User: What is the target, and where does the binder sit?

Model: It is a FecR domain-containing protein from Acetobacter. The site is a set of strands and loops near the sequence's N-terminus. All complexes here are modelled, so structures and binding outcomes alike are predictions, not measurements.

User: The target is: MPEKMHDHFVMRHRGRQAPQQYVWNGNRVTVDARSGAYFSSSKTKNIMQVADGRIGMEIQRNQTWISAGALKLAGKNANFDIKLQGQTVILSLYAGTMNWLREAQHHAITSPQVFHFSKRKSDSSELIKSHPLTGDASLVQQAWRNGQIILNNSTLQAAVEEFNQYSDTQCLISSNSLNQRKISGSFDLLKIKDFAQAVSFLLGCKTKYEKGKIVFYV

The starting 64-residue minibinder is: MSRREIEEGIFEVREILREFEKNGSPEPFSFEVGDFEIEFGKGSRSKTVREILEALLRWLENRL

Co-folded model of the target and the binder:
């Protein structure tokens, strides 16, 4: 017999805004900029269907089914991010265990790991690659949930890409020699000007405004 | 979001929470402030709606 569903809602962030945290049936859910998902629940389970972007979730004791593209997962006590990026679904599993639902099979996956799945159109997703999260990587990857970007010997190119996710004012690197320069620090993801000042100070490069952008150069 | 949009959002969320306390579970509705959107469907529990709106209110107040 079909189980009655309740708690039907859609949540979307259309723009470049700070991630927002919610509590739903005792689970913490974080919705990133330009992200969205559909949520529903019954007495026995929660359902989250990720439509776009990145969602973070801490499942406490409730059985939760998750879908993103063709990827289907189930978890009861897990902490993860799920991100739709192009033709890929990226699952960062920080704690606990989840089941990857492949056709008629349940495949246990363990933490701490990052998994890359294809969004393939067919009946199931395909695992492309996975790698463990070592050292402080779990903390660094979760920082966005609390409004922070943590750079740990990151390239300037990667840092700029991350900050640009949250700002209408975009950073651009015009001198190729700066792309691979390394920077470390902890920043508020909404304060791109503070980041730009830190880059100039730490790397000894210059900044300028050009057509509404912050440009790094030598 | 401009300060004006934040203040309008805060006012709207407070009005919804006040109405919800008086009247209980409403018909399906949607809410927008800036680029944020939430849409509640039929059958959503009042506790779920309240918890989500209260989290949004706190978020808006922290950005003021």
């Amino acid at each position: 017999m079909p189980e009655k569903m309740h708690d039907h809602f859609v949540m979307r962030h259309r723009g470049r805004q700070a991630p927002q945290q919610y509590v739903w049936n005792g689970n913490r859910v974080t919705v990133d900029a330009r992200s969205g998902a559909y949520f529903s629940s019954s007495k026995t389970k929660n359902i989250m269907q990720v439509a776009d972007g990145r969602i973070g979730m801490e499942i406490q004791r409730n059985q939760t089914w998750i879908s993103a593209g063709a990827l289907k997962l189930a978890g009861k006590n897990a902490n993860f991010d799920i991100k739709l990026q192009g033709q890929t679904v990226i699952l960062s599993l920080y704690a606990g265990t989840m089941n990857w639902l492949r056709e008629a099979q349940h495949h246990a996956i363990t933490s701490p790991q990052v998994f890359h799945f294809s969004k393939r159109k067919s009946d199931s997703s395909e695992l492309i690659k996975s790698h463990p999260l070592t050292g402080d990587a779990s903390l660094v990857q979760q920082a966005w949930r609390n409004g922070q970007i943590i750079l740990n010997n990151s390239t300037l190119q990667a840092a700029v890409e991350e900050f640009n996710q949250y700002s209408d004012t975009q950073c651009l690197i015009s001198s190729n020699s700066l792309n691979q320069r390394k920077i470390s620090g902890s920043f508020d993801l909404l304060k791109i000007k503070d980041f730009a000042q830190a880059v100039s100070f730490l790397l000894g490069c210059k900044t300028k405004y050009e057509k509404g952008k912050i440009v790094f150069y030598v | 979001m401009s300060r004006r949009e934040i203040e309008e959002g805060i006012f709207e969320v407070r009005e919804i929470l006040r109405e919800f306390e008086k009247n209980g579970s409403p018909e399906p509705f949607s809410f927008e402030v800036g680029d944020f959107e939430i849409e509640f469907g039929k059958g959503s529990r009042s506790k779920t709606v309240r918890e989500i709106l209260e989290a949004l209110l706190r978020w808006l107040e922290n950005r003021l």

Each step mutates the binder's best sequence so far, the parent sequence. Is Glu51 to Trp likely to make it stickier?

Model: Glu51, in helix 2, grazes target Val23 and Asn25. The mutant is likely less sticky. Trp only brushes Val23, so its bulk seems to buy nothing.

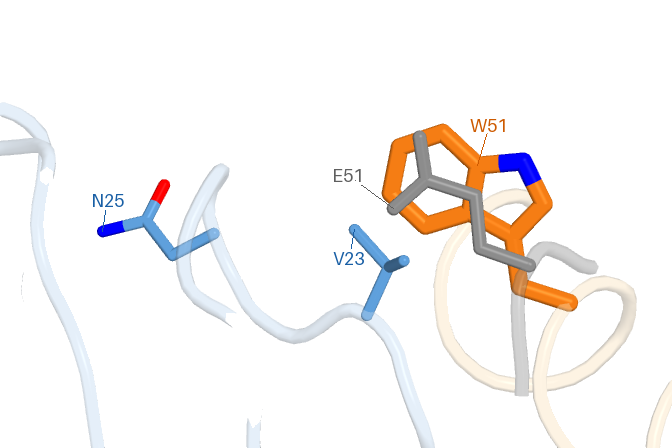
Glu51 to Trp near target Val23 and Asn25, with the old side chain gray, the new orange and target residues blue. Each close-up shows one of several predicted models, with close polar atoms joined by dashes; some don't hold up in repeat predictions, and the text doesn't count them.

User: If the parent sequence acquires Ile52 to Leu, which way does binding move?

Model: Ile52, in helix 2, nestles against target Phe9, Met11 and Tyr22. Binding most likely moves downward. Leu touches the same residues, so contacts don't explain it; isoleucine's branching may fit better.

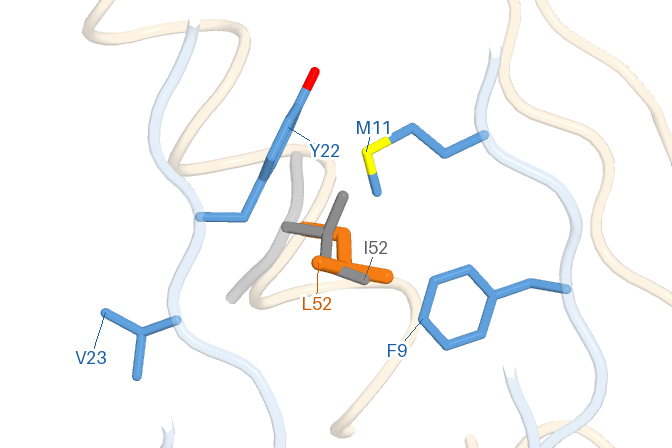
Ile52 to Leu beside target Phe9, Met11, Tyr22 and Val23.

User: How does Thr48 to Tyr rate?

Model: Thr48, in helix 2, hydrogen-bonds to target Asp7 and lies against it and Phe9. The mutation is most likely very harmful. No reliable complex emerges, perhaps because the ring cannot fit there.

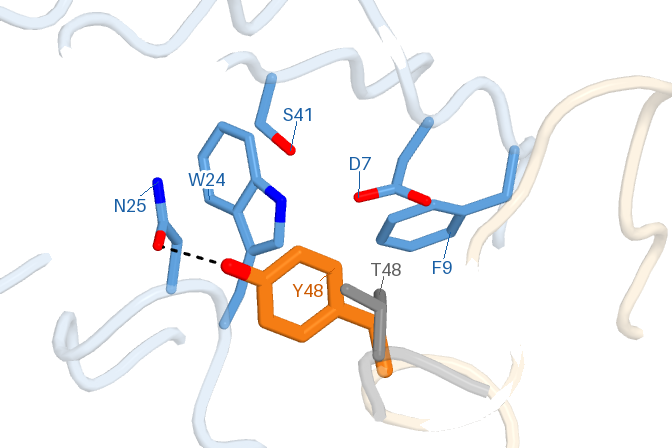
Thr48 to Tyr near target Asp7, Phe9, Trp24 and Asn25.

User: Take Glu32 to Ala, Arg45 to Met and Thr48 to Ser. Would they loosen the hold?

Model: Glu32, in strand 1, salt-bridges target Arg14. Loop residue Arg45 contacts target His6 and Asn25 and salt-bridges Asp7, also Thr48's partner. Yes, the predicted hold loosens greatly, leaving no dependable placement. Removing both charges may contribute, but the mutations cannot be separated.

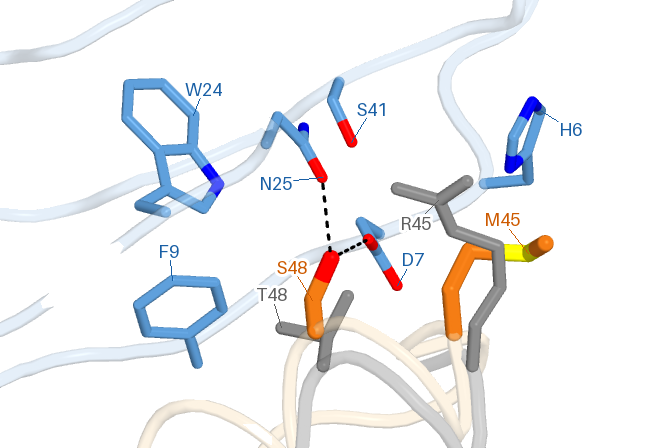
Arg45 to Met and Thr48 to Ser near target His6, Asp7, Phe9 and Asn25.

User: Does Ile52 to Glu make the binder less effective?

Model: Ile52 covers target Phe9, Met11 and Tyr22. Yes, it is predicted to be far less effective, with no trustworthy binding position. Burying a charge on this oily patch is probably costly.

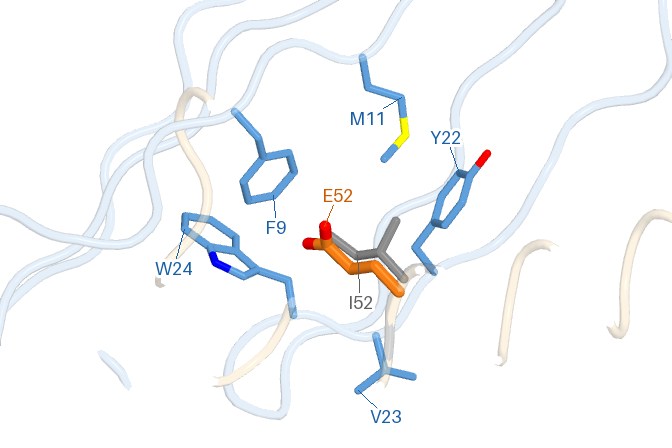
Ile52 to Glu, laid onto the earlier pose, near target Phe9, Met11 and Tyr22.

User: How do Glu32 to Gln, Ile38 to Arg and Thr48 to Glu compare with the parent sequence?

Model: Glu32 pairs with target Arg14 and Thr48 with Asp7, while Ile38, in strand 2, skims target Val10 and Met11. The variant probably underperforms by far, and its placement is uncertain. Glu48 might repel target Asp7, though any of the mutations could matter.

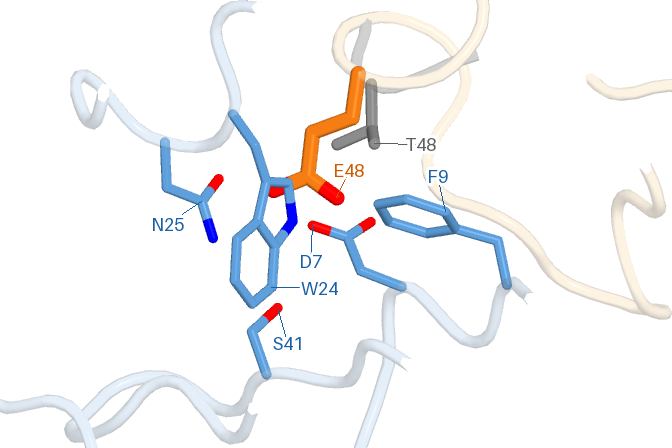
Thr48 to Glu, laid onto the earlier pose, near target Asp7 and Phe9.

User: Are Glu37 to Asp, Ile38 to Leu and Ile52 to Ser likely to make it stickier?

Model: Glu37, in strand 2, pairs backbones with target Arg12 and salt-bridges Arg12 and Arg14. Both isoleucines face the strand around target Met11. No, it is likely far less sticky, with no convincing complex. A shortened acid and lost hydrophobic cover are both plausible causes.

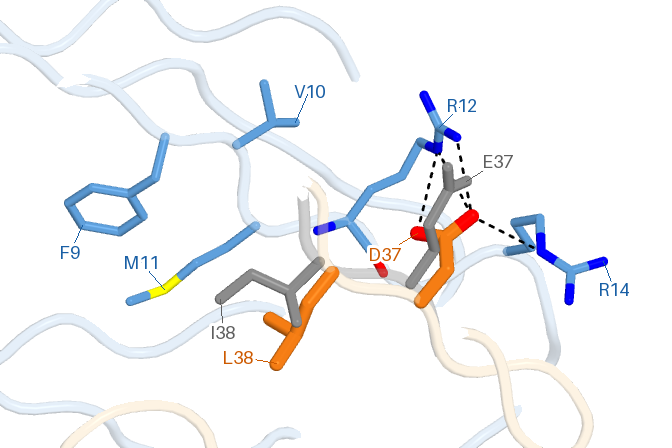
Glu37 to Asp and Ile38 to Leu near target Val10, Met11, Arg12 and Arg14.

User: With Glu37 to Met and Ser44 to His, where would binding go?

Model: Glu37 engages both target arginines, and loop residue Ser44 hydrogen-bonds to target His8's backbone. Binding most likely goes down. Met keeps the backbone pairing without the salt bridges, and His merely grazes target Asp7. The missing charge may matter, but is not isolated.

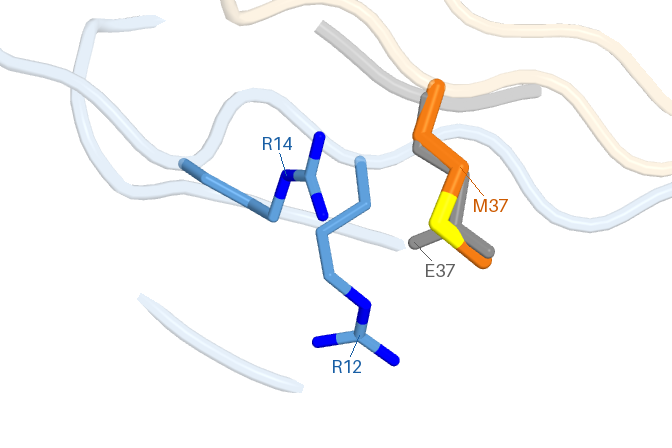
Glu37 to Met beside target Arg12 and Arg14.

User: How do Leu56 to Gln and Trp59 to Asn rate?

Model: In helix 2, Leu56 hardly reaches target Gln20, while Trp59 rests on target Ala18 and Gln20, hydrogen-bonding to the latter. The pair is most likely very beneficial and becomes the parent sequence. Gln56 hydrogen-bonds to target Gln20 and Tyr22, and Asn59 to target Gln21's backbone. Amides apparently suit this polar edge, though the credit is joint.

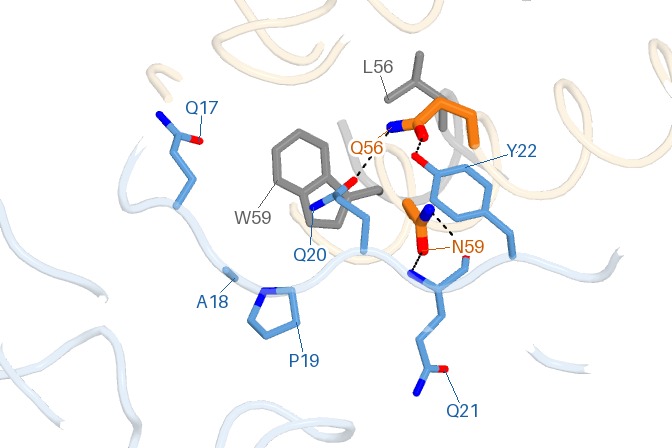
Leu56 to Gln and Trp59 to Asn beside target Gln20, Gln21 and Tyr22.

User: Consider Glu32 to Ser, Arg45 to Phe and Asn59 to Trp. Would the hold loosen?

Model: Glu32 now just brushes target Arg14, Arg45 grips target Asp7 and Asn25, and Asn59 bonds to target Gln21. Yes, the modelled hold loosens sharply. Ser32 makes no lasting contact, Phe45 loses the salt bridge and Asn25 bond, and Trp59 loses the Gln21 bond. These polar losses may add up.

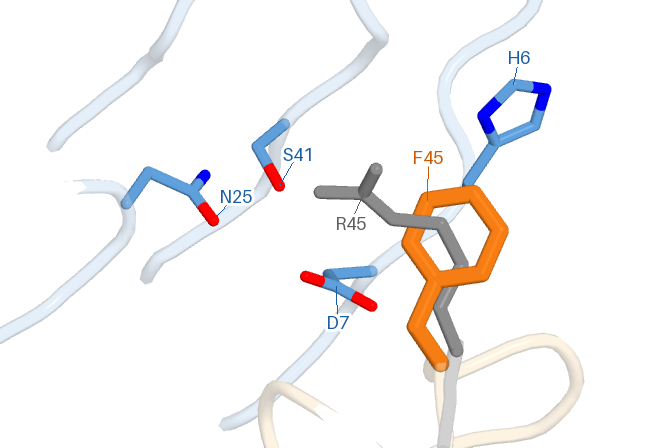
Arg45 to Phe near target His6, Asp7 and Asn25.

User: Does Asn59 to Ile render it less effective?

Model: Asn59 touches target Gln20 and Gln21, bonding to the latter's backbone. Yes, the prediction is far less effective. Ile leans on target Gln20 and Tyr22, but its side chain cannot hydrogen-bond. Trp also lacks the Gln21 bond, suggesting that this bond matters.

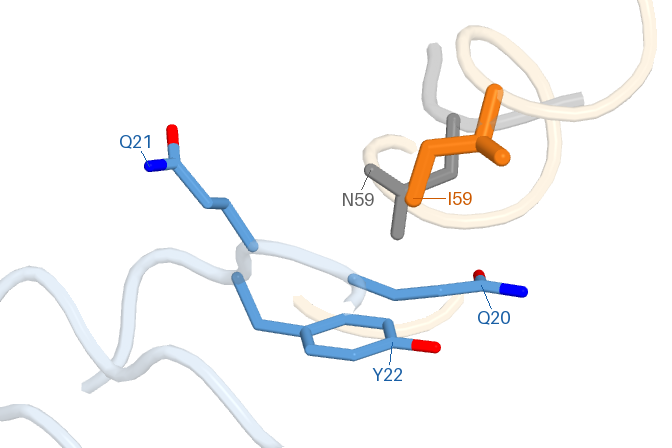
Asn59 to Ile beside target Gln20, Gln21 and Tyr22.

User: How do Phe36 to Glu, Glu39 to Leu and Ala55 to Glu compare?

Model: In strand 2, Phe36 spans target Met11, Arg12, His13, Gln20, Tyr22 and Val31, while Glu39 pairs backbones with target Val10 and salt-bridges Arg12. Ala55, in helix 2, meets target Tyr22. The variant probably falls far short, without a credible binding position. Acids at packing sites could be responsible, as could the lost salt bridge.

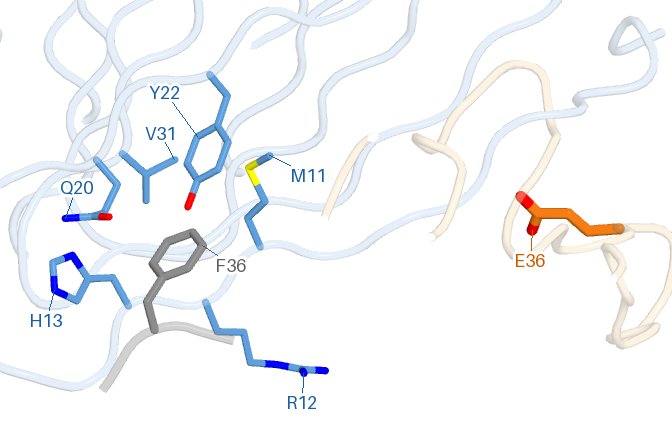
Phe36 to Glu, laid onto the earlier pose, near target Met11, His13, Gln20 and Tyr22.

User: Is Phe36 to Ile likely to make it stickier?

Model: Phe36 covers that broad patch around target His13. Yes, the mutant is likely stickier and becomes the parent sequence. Ile touches less, just target His13 and Gln20, but binder Asn59 gains a hydrogen bond to Gln20. A smaller hydrophobic residue may let its neighbors settle.

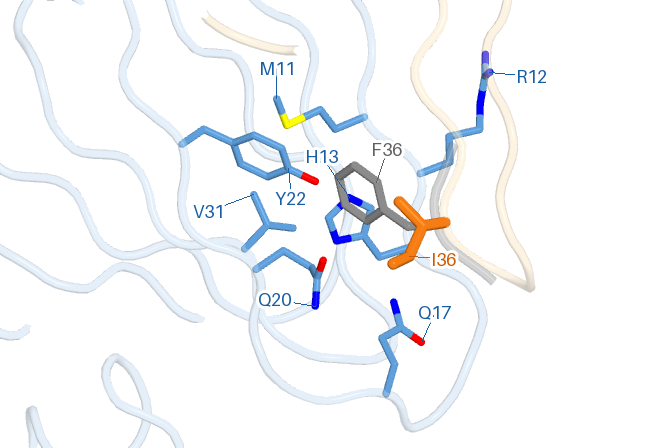
Phe36 to Ile near target Met11, His13, Gln20 and Tyr22.

User: Given Phe20 to Ile and Ala55 to Ser, which way does binding move?

Model: Binder Phe20, in helix 1, has no consistent target contact, and Ala55 touches target Tyr22. Binding most likely moves upward, so both carry forward. Ile20 stays off the interface, Ser55 adds a hydrogen bond to target Val23's backbone, and binder Ile52 reaches target Trp24. The small hydroxyl plausibly helps, though it is never tested alone.

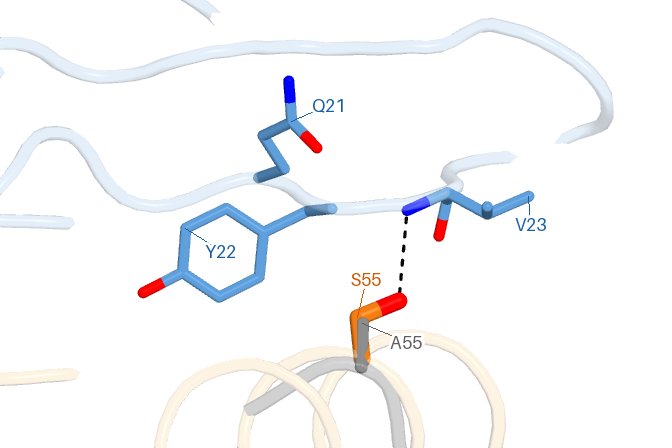
Ala55 to Ser beside target Gln21, Tyr22 and Val23.

User: How do Ser25 to Asp, Gly41 to Lys and Ser44 to Ile rate?

Model: All lie in binder loops. Ser25 has no stable target contact, while Gly41 and Ser44 hydrogen-bond to target His8's backbone. The set is most likely beneficial and is kept. Asp25 remains away from the target, Lys41 retains the backbone bond and lies against His8, and Ile44 rests on target Asp7. Added packing may outweigh the hydrogen bonds lost by binder positions 44 and 45, though individual contributions are unknown.

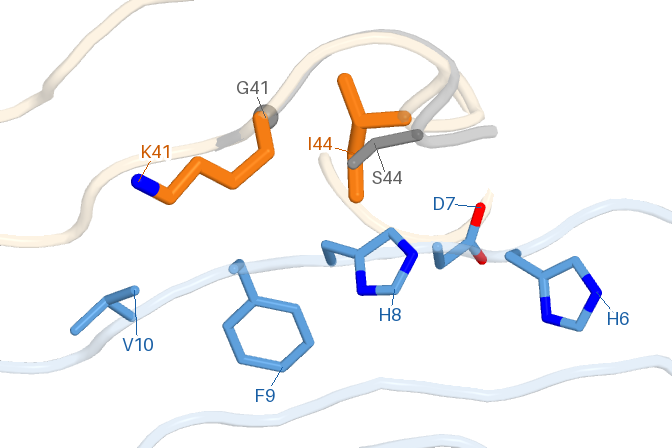
Gly41 to Lys and Ser44 to Ile near target Asp7, His8 and Phe9.

User: Which design is best overall?

Model: That last variant, predicted with a confident interface to bind far better than the start: MSRREIEEGIFEVREILREIEKNGDPEPFSFEVGDIEIEFKKGIRSKTVREILESQLRNLENRL

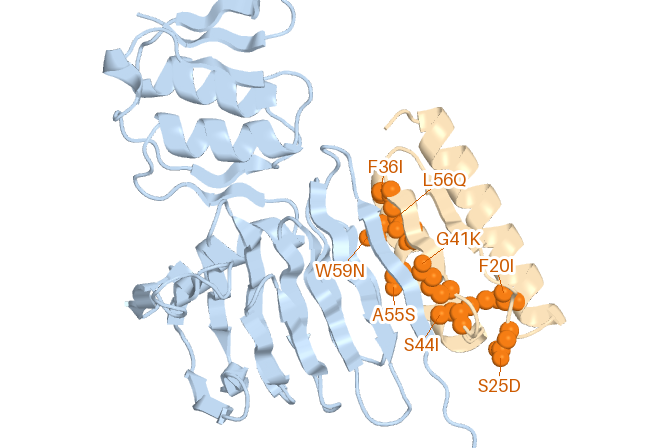
The final complex, with the target pale blue, the binder pale orange and side chains differing from the start as orange spheres.

User: What does this target want from a binder?

Model: The predictions favor backbone pairing between binder positions 35 to 41 and the target strand from His8 to Arg14. Along it, the best designs keep Glu37 and Glu39 facing the target's arginines, and Ile beats Phe at 36. Binder Arg45 and compact Thr48 hold target Asp7.

On helix 2, the models favor Ile52 over target Phe9, Met11 and Tyr22, followed by polar Ser55, Gln56 and Asn59 bonding to the target stretch from Gln20 to Val23. Lys41 and Ile44 add packing, but are supported only as part of a group.

They disfavor large aromatics at binder positions 48 and 51, Glu or even Leu at 52, and Ile at 59. Removing the charges at 37, 39 or 45 also looks risky, though that evidence comes only from combined mutations.